Student: A histidine on a target helix meets both backbone and side chains of this nanobody. What are the two proteins, and how do they fit together? Here are the sequences.

Target: MDIKNEELRDVCVEALDCLNKPGNGAYDELKSKLEYVIGSYNYDKNPVGLFEIGHLALAALEEISADKPRKVKKVLLKNLKESLLQKVEA

Starting nanobody: QLQLVESGGGLVQAGGSMRLSCAASGSISGYIVGWHRQAPGKQRELVAAILGDVTRYDDSVKGRFTISRDNTKNTVYLQMNSLKVEDTAVYYCARGYAIGPYGYDYWGQGTQVTVSS

A model of the two together, with the target as the first chain:
């Protein structure tokens, strides 16, 4: 089990939960992609989709935070960036 | 197609300082930008990476190197202080979604840094 990839998956789940809150309906396509890559990771433990869609989630959460800062916890943004910056060993 | 151009390398004495620049021909906003280095006969290794306001450093350079970005110039910098002979390498910048060969979609051509004793 790769602890760093499990952390990325968990923070992607938290990002999805944030996007599912009322008022965030403009991100339905992103929510579907997040659900898919989380499920895909849980199945085969390949984190490639988590990294790609995680960056899209970060962009969306930063957009929401810029408009309505109280809708997005600062710690979520920090944890997502840190998880995305992890070194992926071959 | 995005181009990354490293500059600022050269010869410097041990203990000295140098700043590298990685200029992008397009946006780097929202992407990881990383500095890697490759010494003769060694594998390319991570030096530092940045995503937004969050940074990561290899342990061998912590406290001596600082990565930063200027989004108005689409440029990432590596400030290198207290240089050591073992810092001698070709330094490459790269952009992508994850640190490593499968996460970067663009690499620069590299700039040589040589630290003399």

Tutor: The target is cell division protein ZapA from Bacteroidia. All structures and binding effects here are computed, not measured. Numbering runs sequentially along each chain, without an antibody scheme.

That histidine is ZapA's His55, which hydrogen-bonds to the backbone of binder Gly30 and Tyr97. Nearby, ZapA's Leu85 meets side chains from each of the nanobody's binding loops, CDR1, CDR2 and CDR3. Every trial mutates the working design, meaning the best binder so far, and is compared with it.

Student: What does Leu51→Met do in CDR2?

Tutor: Predicted binding is greatly reduced. Leu51 nestles among ZapA's His55, Leu58, Lys81, Leu84 and Leu85, and with methionine the nanobody has no reliable placement. Both side chains are hydrophobic, so this leucine-rich patch probably depends on shape, suiting branched leucine better than a longer, flexible chain.

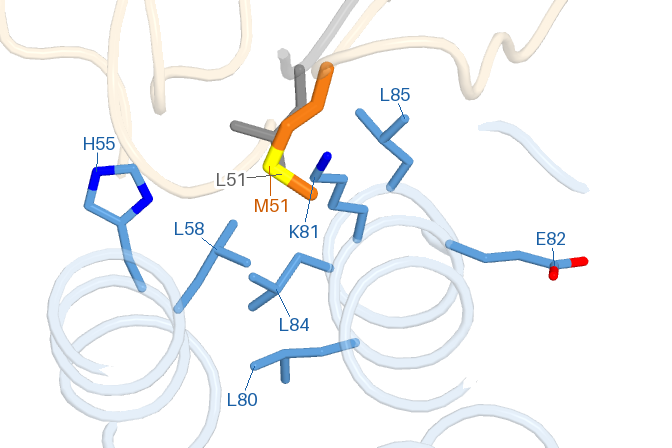
Leu51→Met is shown with the old side chain gray, the new one orange and target residues, including His55, Leu58 and Leu85, blue. Only one of the repeated predictions is pictured each time, with dashes for its possible hydrogen bonds; the discussion ignores those that don't recur across predictions.

Student: What about Gly30→Asn + Leu51→Val + Ile99→Thr, one in each loop?

Tutor: The predicted effect is negative, and the binding geometry becomes uncertain. Valine may be too short to fill leucine's place, while threonine adds polarity where Ile99 lies against ZapA's Leu85 and Lys87. Asparagine could also disturb the backbone bond to His55. Their effects can't be separated.

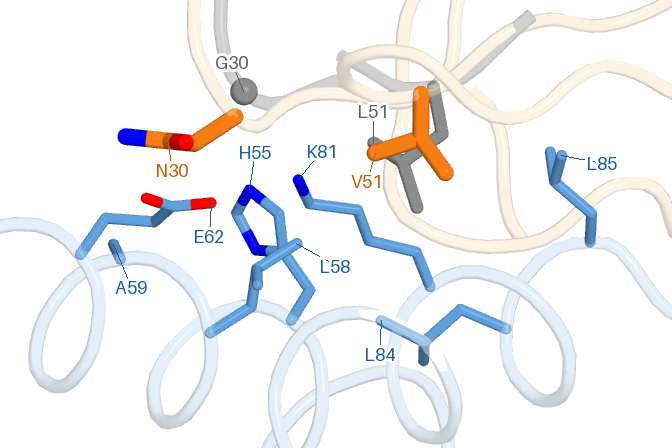
Leu51→Val and Gly30→Asn appear with target His55, Leu58, Ala59 and Leu85.

Student: And Val54→Leu alone, in CDR2?

Tutor: It scores below the working design. Val54 rests against ZapA's Lys81, Glu82 and Leu85, whereas the leucine variant yields no trustworthy complex. Perhaps this helix face leaves little room for an extra carbon.

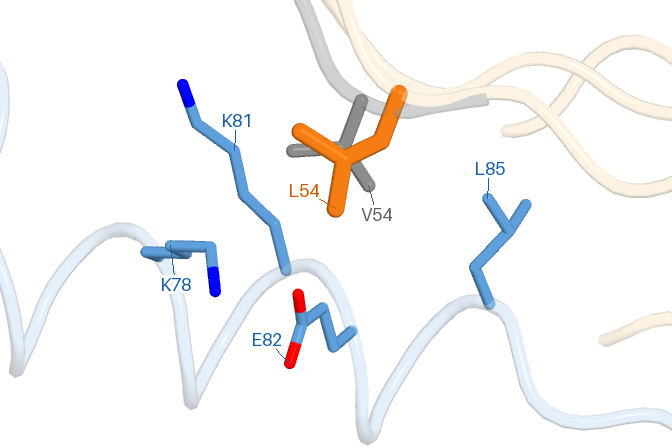
Val54→Leu is shown beside target Lys78, Lys81, Glu82 and Leu85.

Student: How does Leu51→Phe + Gly96→Ile + Ile99→Leu fare?

Tutor: This is expected to be a much weaker binder, with no dependable pose. A rigid ring may crowd the patch around ZapA's Leu58. In CDR3, isoleucine adds bulk where Gly96 only grazes His55, and leucine reshapes the side chain facing Leu85. Any of these could contribute.

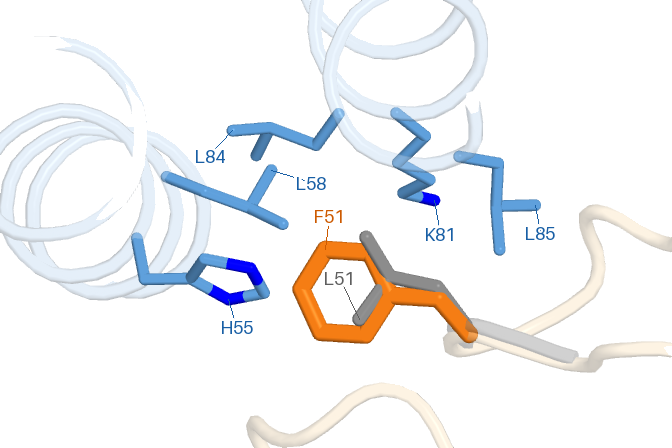
Leu51→Phe is overlaid on the earlier design's pose, with target His55, Leu58, Lys81, Leu84 and Leu85.

Student: What happens with Gly30→Ser + Leu51→Tyr + Tyr97→Leu?

Tutor: It is computed to be strongly unfavorable. All the replaced residues touch ZapA's His55, and the variant can't be placed with confidence. Tyrosine at 51 would bring a large ring and a hydroxyl into a mostly nonpolar patch, a plausible cost that this trial doesn't isolate.

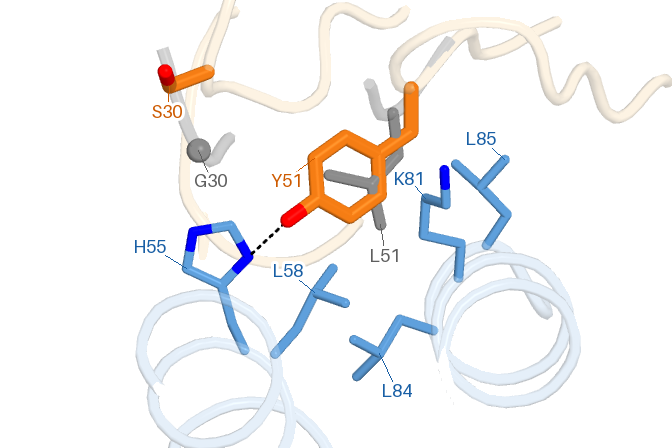
Leu51→Tyr and Gly30→Ser are drawn with target His55, Leu58 and Leu85.

Student: And Ile32→Met + Val54→Glu + Ile99→Ser?

Tutor: Predicted binding is sharply reduced, and no clear arrangement emerges. Ile32 in CDR1, Val54 and Ile99 all lean on ZapA's Leu85, so flexible, charged and small polar replacements may loosen its hydrophobic cover. Glutamate might also repel ZapA's Glu82. The starting sequence remains the working design.

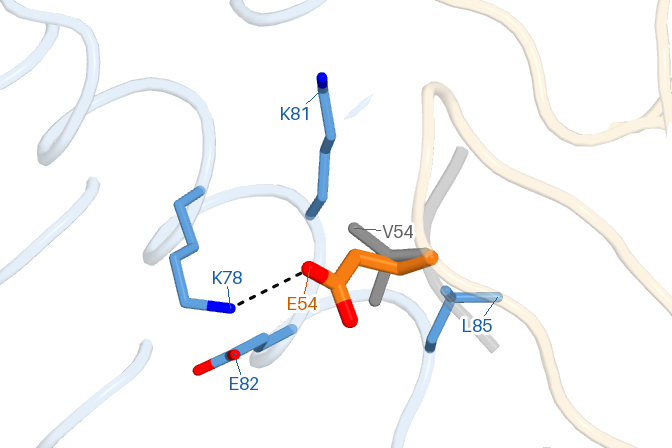
Val54→Glu appears alongside target Lys78, Lys81, Glu82 and Leu85.

Student: What does Tyr102→Asn + Tyr104→Phe do in CDR3?

Tutor: The predicted effect is positive, and both mutations enter the working design. Neither position touches ZapA consistently, before or after. Binder Arg56 even loses its hydrogen bond to the target's Leu85 backbone and its contact with Gln86. The contacts don't explain the gain, though a change in the loop's preferred shape is conceivable.

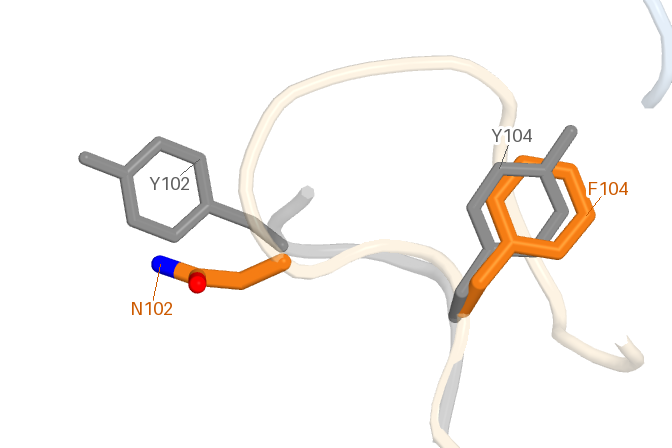
Tyr102→Asn and Tyr104→Phe are shown with no target residue near enough to draw.

Student: What about Pro101→Glu + Asp105→Ala in the same loop?

Tutor: That pair scores below the working design. Pro101 touches ZapA's Ala90 and glutamate doesn't, while position 105 makes no lasting contact either way. Proline also restricts the backbone, so replacing it may slacken the loop.

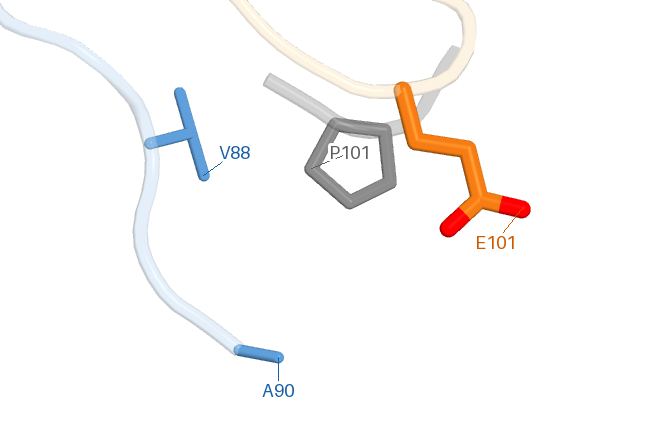
Pro101→Glu is shown with target Val88 and Ala90.

Student: And with a CDR1 mutation added, as Ser29→Gly + Pro101→Glu + Asp105→Ala?

Tutor: This too is computed to be unfavorable. The contact with ZapA's Ala90 disappears again, and neither serine nor glycine at 29 engages the target, so nothing new at these positions replaces it.

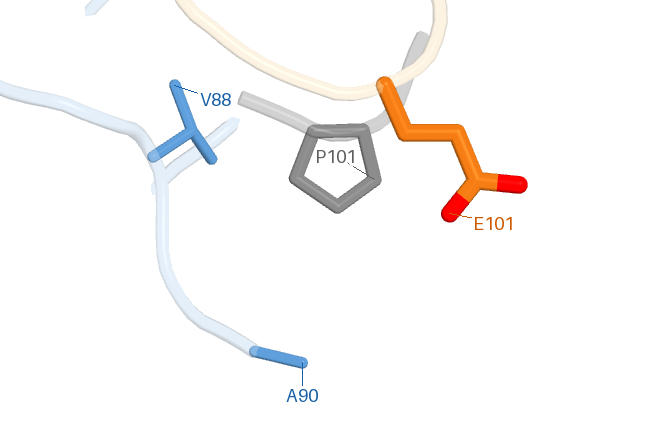
Pro101→Glu, from the triple mutation, appears with target Val88 and Ala90.

Student: How does Tyr97→Arg + Ile99→Leu + Asn102→Gly come out?

Tutor: Predicted binding is reduced. Arg97 keeps the backbone bond and packing with ZapA's His55, but loses the Glu52 contact that tyrosine makes in the working design. Despite their opposite charges, no salt bridge to Glu52 appears. Leu99 adds contact with target Gln86 but lacks Ile99's backbone bond to Val88. Position 102 stays off the interface.

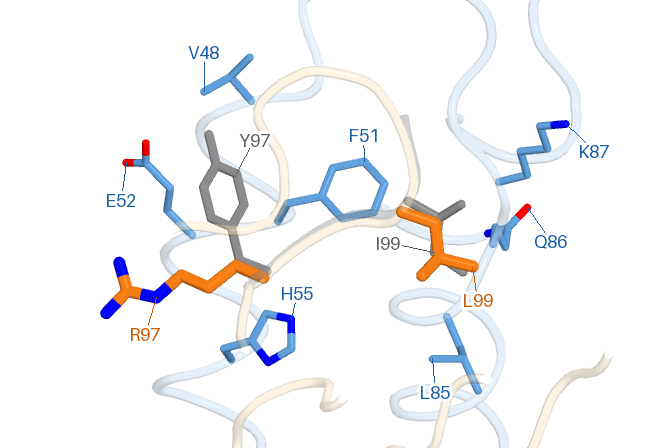
Tyr97→Arg and Ile99→Leu are drawn with target Phe51, Glu52, His55, Leu85, Gln86 and Lys87.

Student: What follows from Gly30→Ala + Thr55→Ala + Arg56→Gly?

Tutor: A weaker binder is expected. Ala30 retains the His55 bond and reaches ZapA's Ala59, and removing Arg56 takes a positive charge away from ZapA's Lys4. However, Thr55's faint touch on Leu85 goes, and binder Ile99 loses both its Lys87 contact and its backbone bond to Val88. Those indirect losses in CDR3 may outweigh any local benefit.

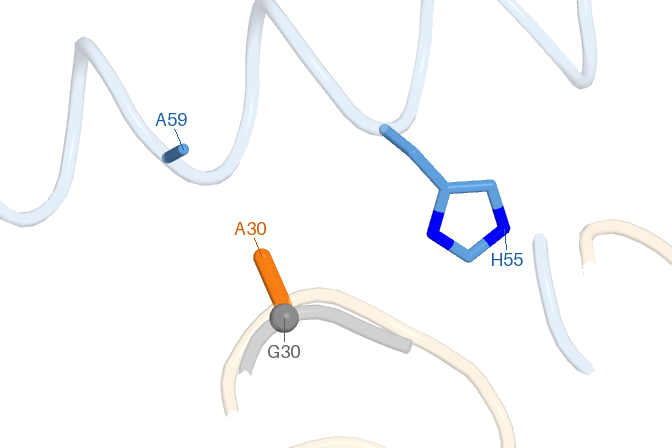
Gly30→Ala is shown beside target His55 and Ala59.

Student: And Tyr97→Ile + Ala98→Ser + Ile99→Leu?

Tutor: Predicted binding is improved, making this the working design. Ile97 preserves the interactions with ZapA's Glu52 and His55 and adds Phe51, whose ring is a reasonable partner for a branched hydrocarbon. Ser98 touches Phe51 as alanine does. Leu99 stays on target Leu85 and trades Lys87 and the Val88 bond for Gln86, while binder Arg56 regains its bond to the Leu85 backbone. The credit belongs to the combination.

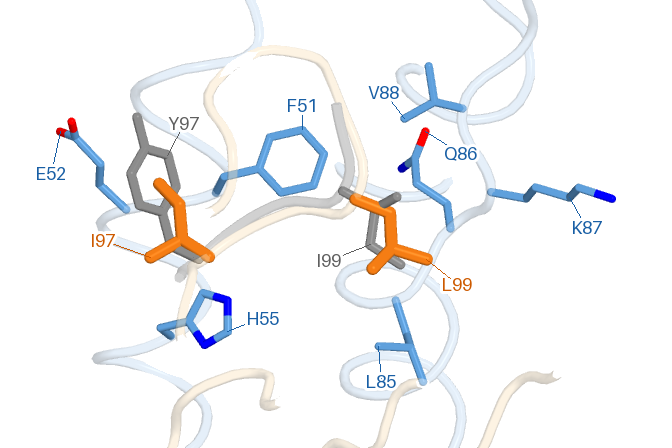
Tyr97→Ile and Ile99→Leu appear with target Phe51, Glu52, His55 and Leu85 through Val88.

Student: What does Leu99→Val do by itself?

Tutor: Its predicted effect is negative, so leucine stays. Valine still meets ZapA's Leu85 but touches Lys87 instead of Gln86. The shorter side chain, branching closer to the backbone, may sit less comfortably where the target's helix gives way to a loop.

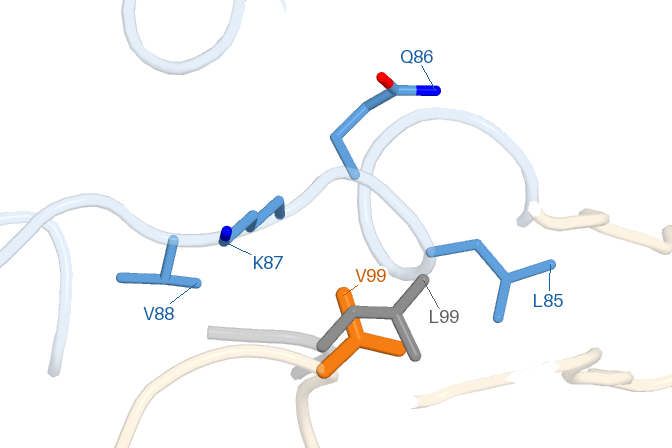
Leu99→Val is shown with target Leu85, Gln86, Lys87 and Val88.

Student: And Leu99→Asp?

Tutor: That mutation is computed to be favorable and joins the working design. Aspartate gives up ZapA's Leu85 and Gln86 and lies against Val88, so position 99 needn't be hydrophobic. Its negative charge might suit the neighborhood of Lys87, but no salt bridge is predicted, and the contacts leave the reason open.

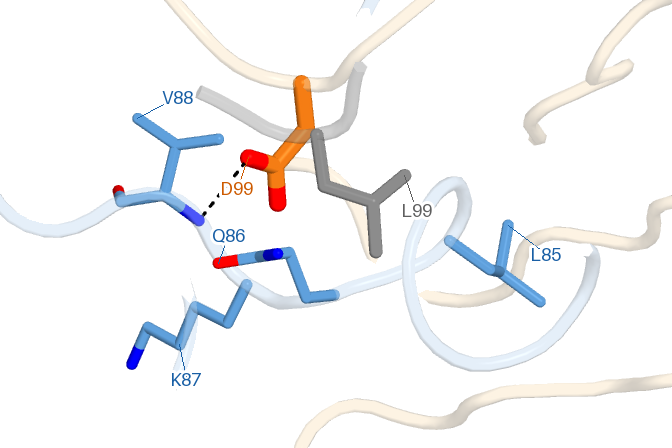
Leu99→Asp is shown with target Leu85, Gln86, Lys87 and Val88.

Student: What about Ile97→Tyr + Ser98→Ala + Asp99→Leu?

Tutor: It scores far below the working design. Positions 97 and 98 keep the same target partners, while Leu99 leaves Val88 for Leu85, Gln86 and Lys87. Undoing the aspartate probably accounts for some of the drop. The other reversions may matter too, since touching the same residues doesn't guarantee an equally good fit.

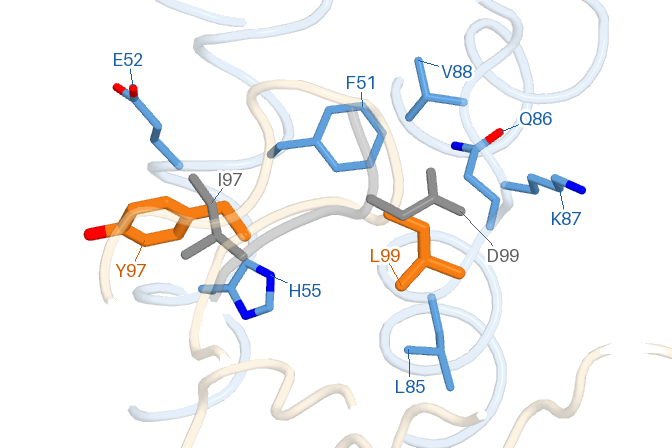
Ile97→Tyr and Asp99→Leu are drawn with target Phe51, Glu52, His55 and Leu85 through Val88.

Student: How does Ile97→Asn fare?

Tutor: The predicted effect is strongly negative. Ile97 covers ZapA's Phe51, Glu52 and His55, and with asparagine no convincing pose remains. Asparagine could in principle offer the same backbone hydrogen bond, which suggests that the side chain matters: a small polar amide is probably a poor substitute for hydrocarbon against those rings.

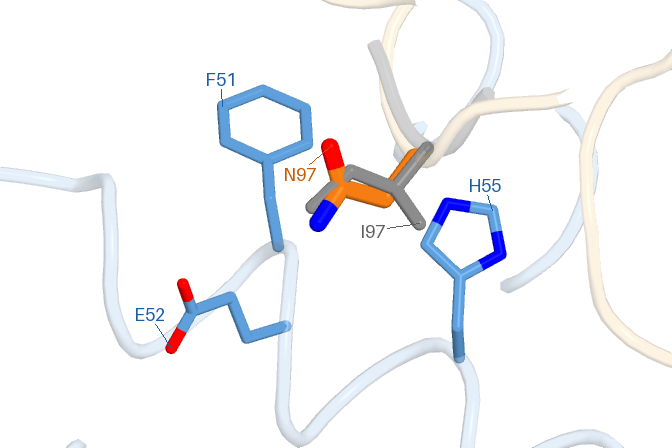
Ile97→Asn appears beside target Phe51, Glu52 and His55.

Student: And Arg56→Lys + Ser98→Pro?

Tutor: Predicted binding is greatly reduced, and the nanobody shifts on the target. Lys56 still touches Leu85, but loses Gln86 and Lys87 and bonds to the backbone of Val88 instead of Leu85. Pro98 meets His55 in place of Phe51.

Binder Ile32 and Phe104 gain contact with Val88, yet Gly30 and Leu51 lose their hold on His55, and Ile97 leaves Phe51. Proline may bend CDR3, or lysine may fail to reproduce arginine's bonding geometry. Either way, new contacts at the edge don't seem to repay losses at the center.

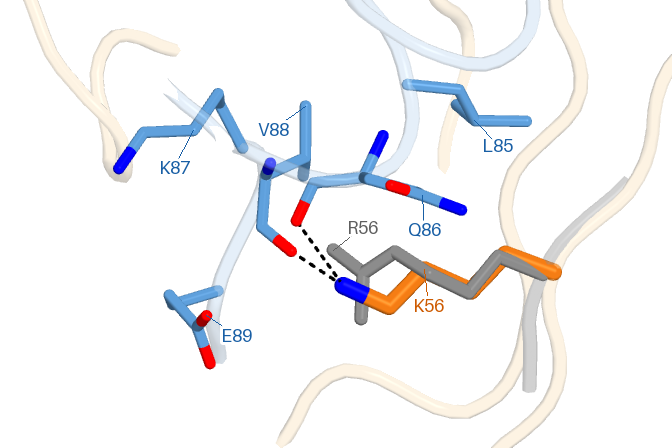
Arg56→Lys is shown with target Leu85, Gln86, Lys87, Val88 and Glu89.

Student: Which design comes out best overall?

Tutor: The one carrying Tyr97→Ile + Ala98→Ser + Ile99→Asp + Tyr102→Asn + Tyr104→Phe. It is expected to be a much stronger binder than the start, and its interface is predicted with confidence.

Final nanobody: QLQLVESGGGLVQAGGSMRLSCAASGSISGYIVGWHRQAPGKQRELVAAILGDVTRYDDSVKGRFTISRDNTKNTVYLQMNSLKVEDTAVYYCARGISDGPNGFDYWGQGTQVTVSS

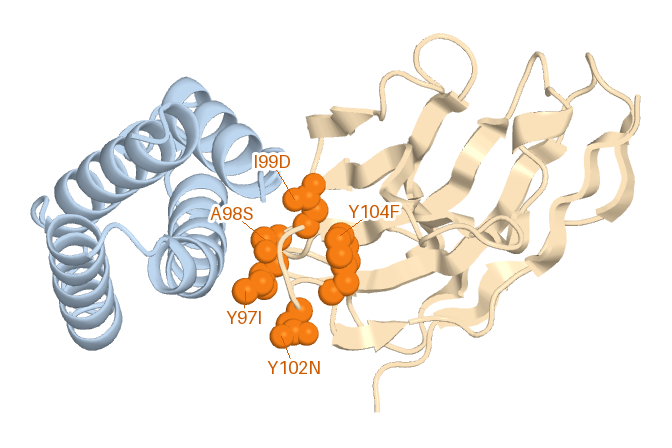
The whole final complex shows the target in pale blue and the binder in pale orange, with side chains that differ from the start as orange spheres.

Student: So what does this target want from a binder?

Tutor: The predictions favor closely fitted aliphatic side chains around ZapA's His55 and Leu85. That means leucine at binder position 51, compact valine at 54, and isoleucine at 97, reaching target Phe51 alongside Ser98. The best design also keeps Ile32 against His55 and Leu85, backbone bonds from positions 30 and 97 to His55, and Arg56 bonded to the Leu85 backbone. Binder Asp53 forms a salt bridge with target Lys81, although no trial tests it.

Farther along CDR3, the predictions prefer aspartate to leucine at 99, and leucine to valine. They also favor Asn102 with Phe104, away from the target. They argue against resizing Leu51 or Val54 and against asparagine at 97. Combinations that remove Pro101, replace Arg56 or put proline at 98 are also disfavored, though each mutation's share is unresolved.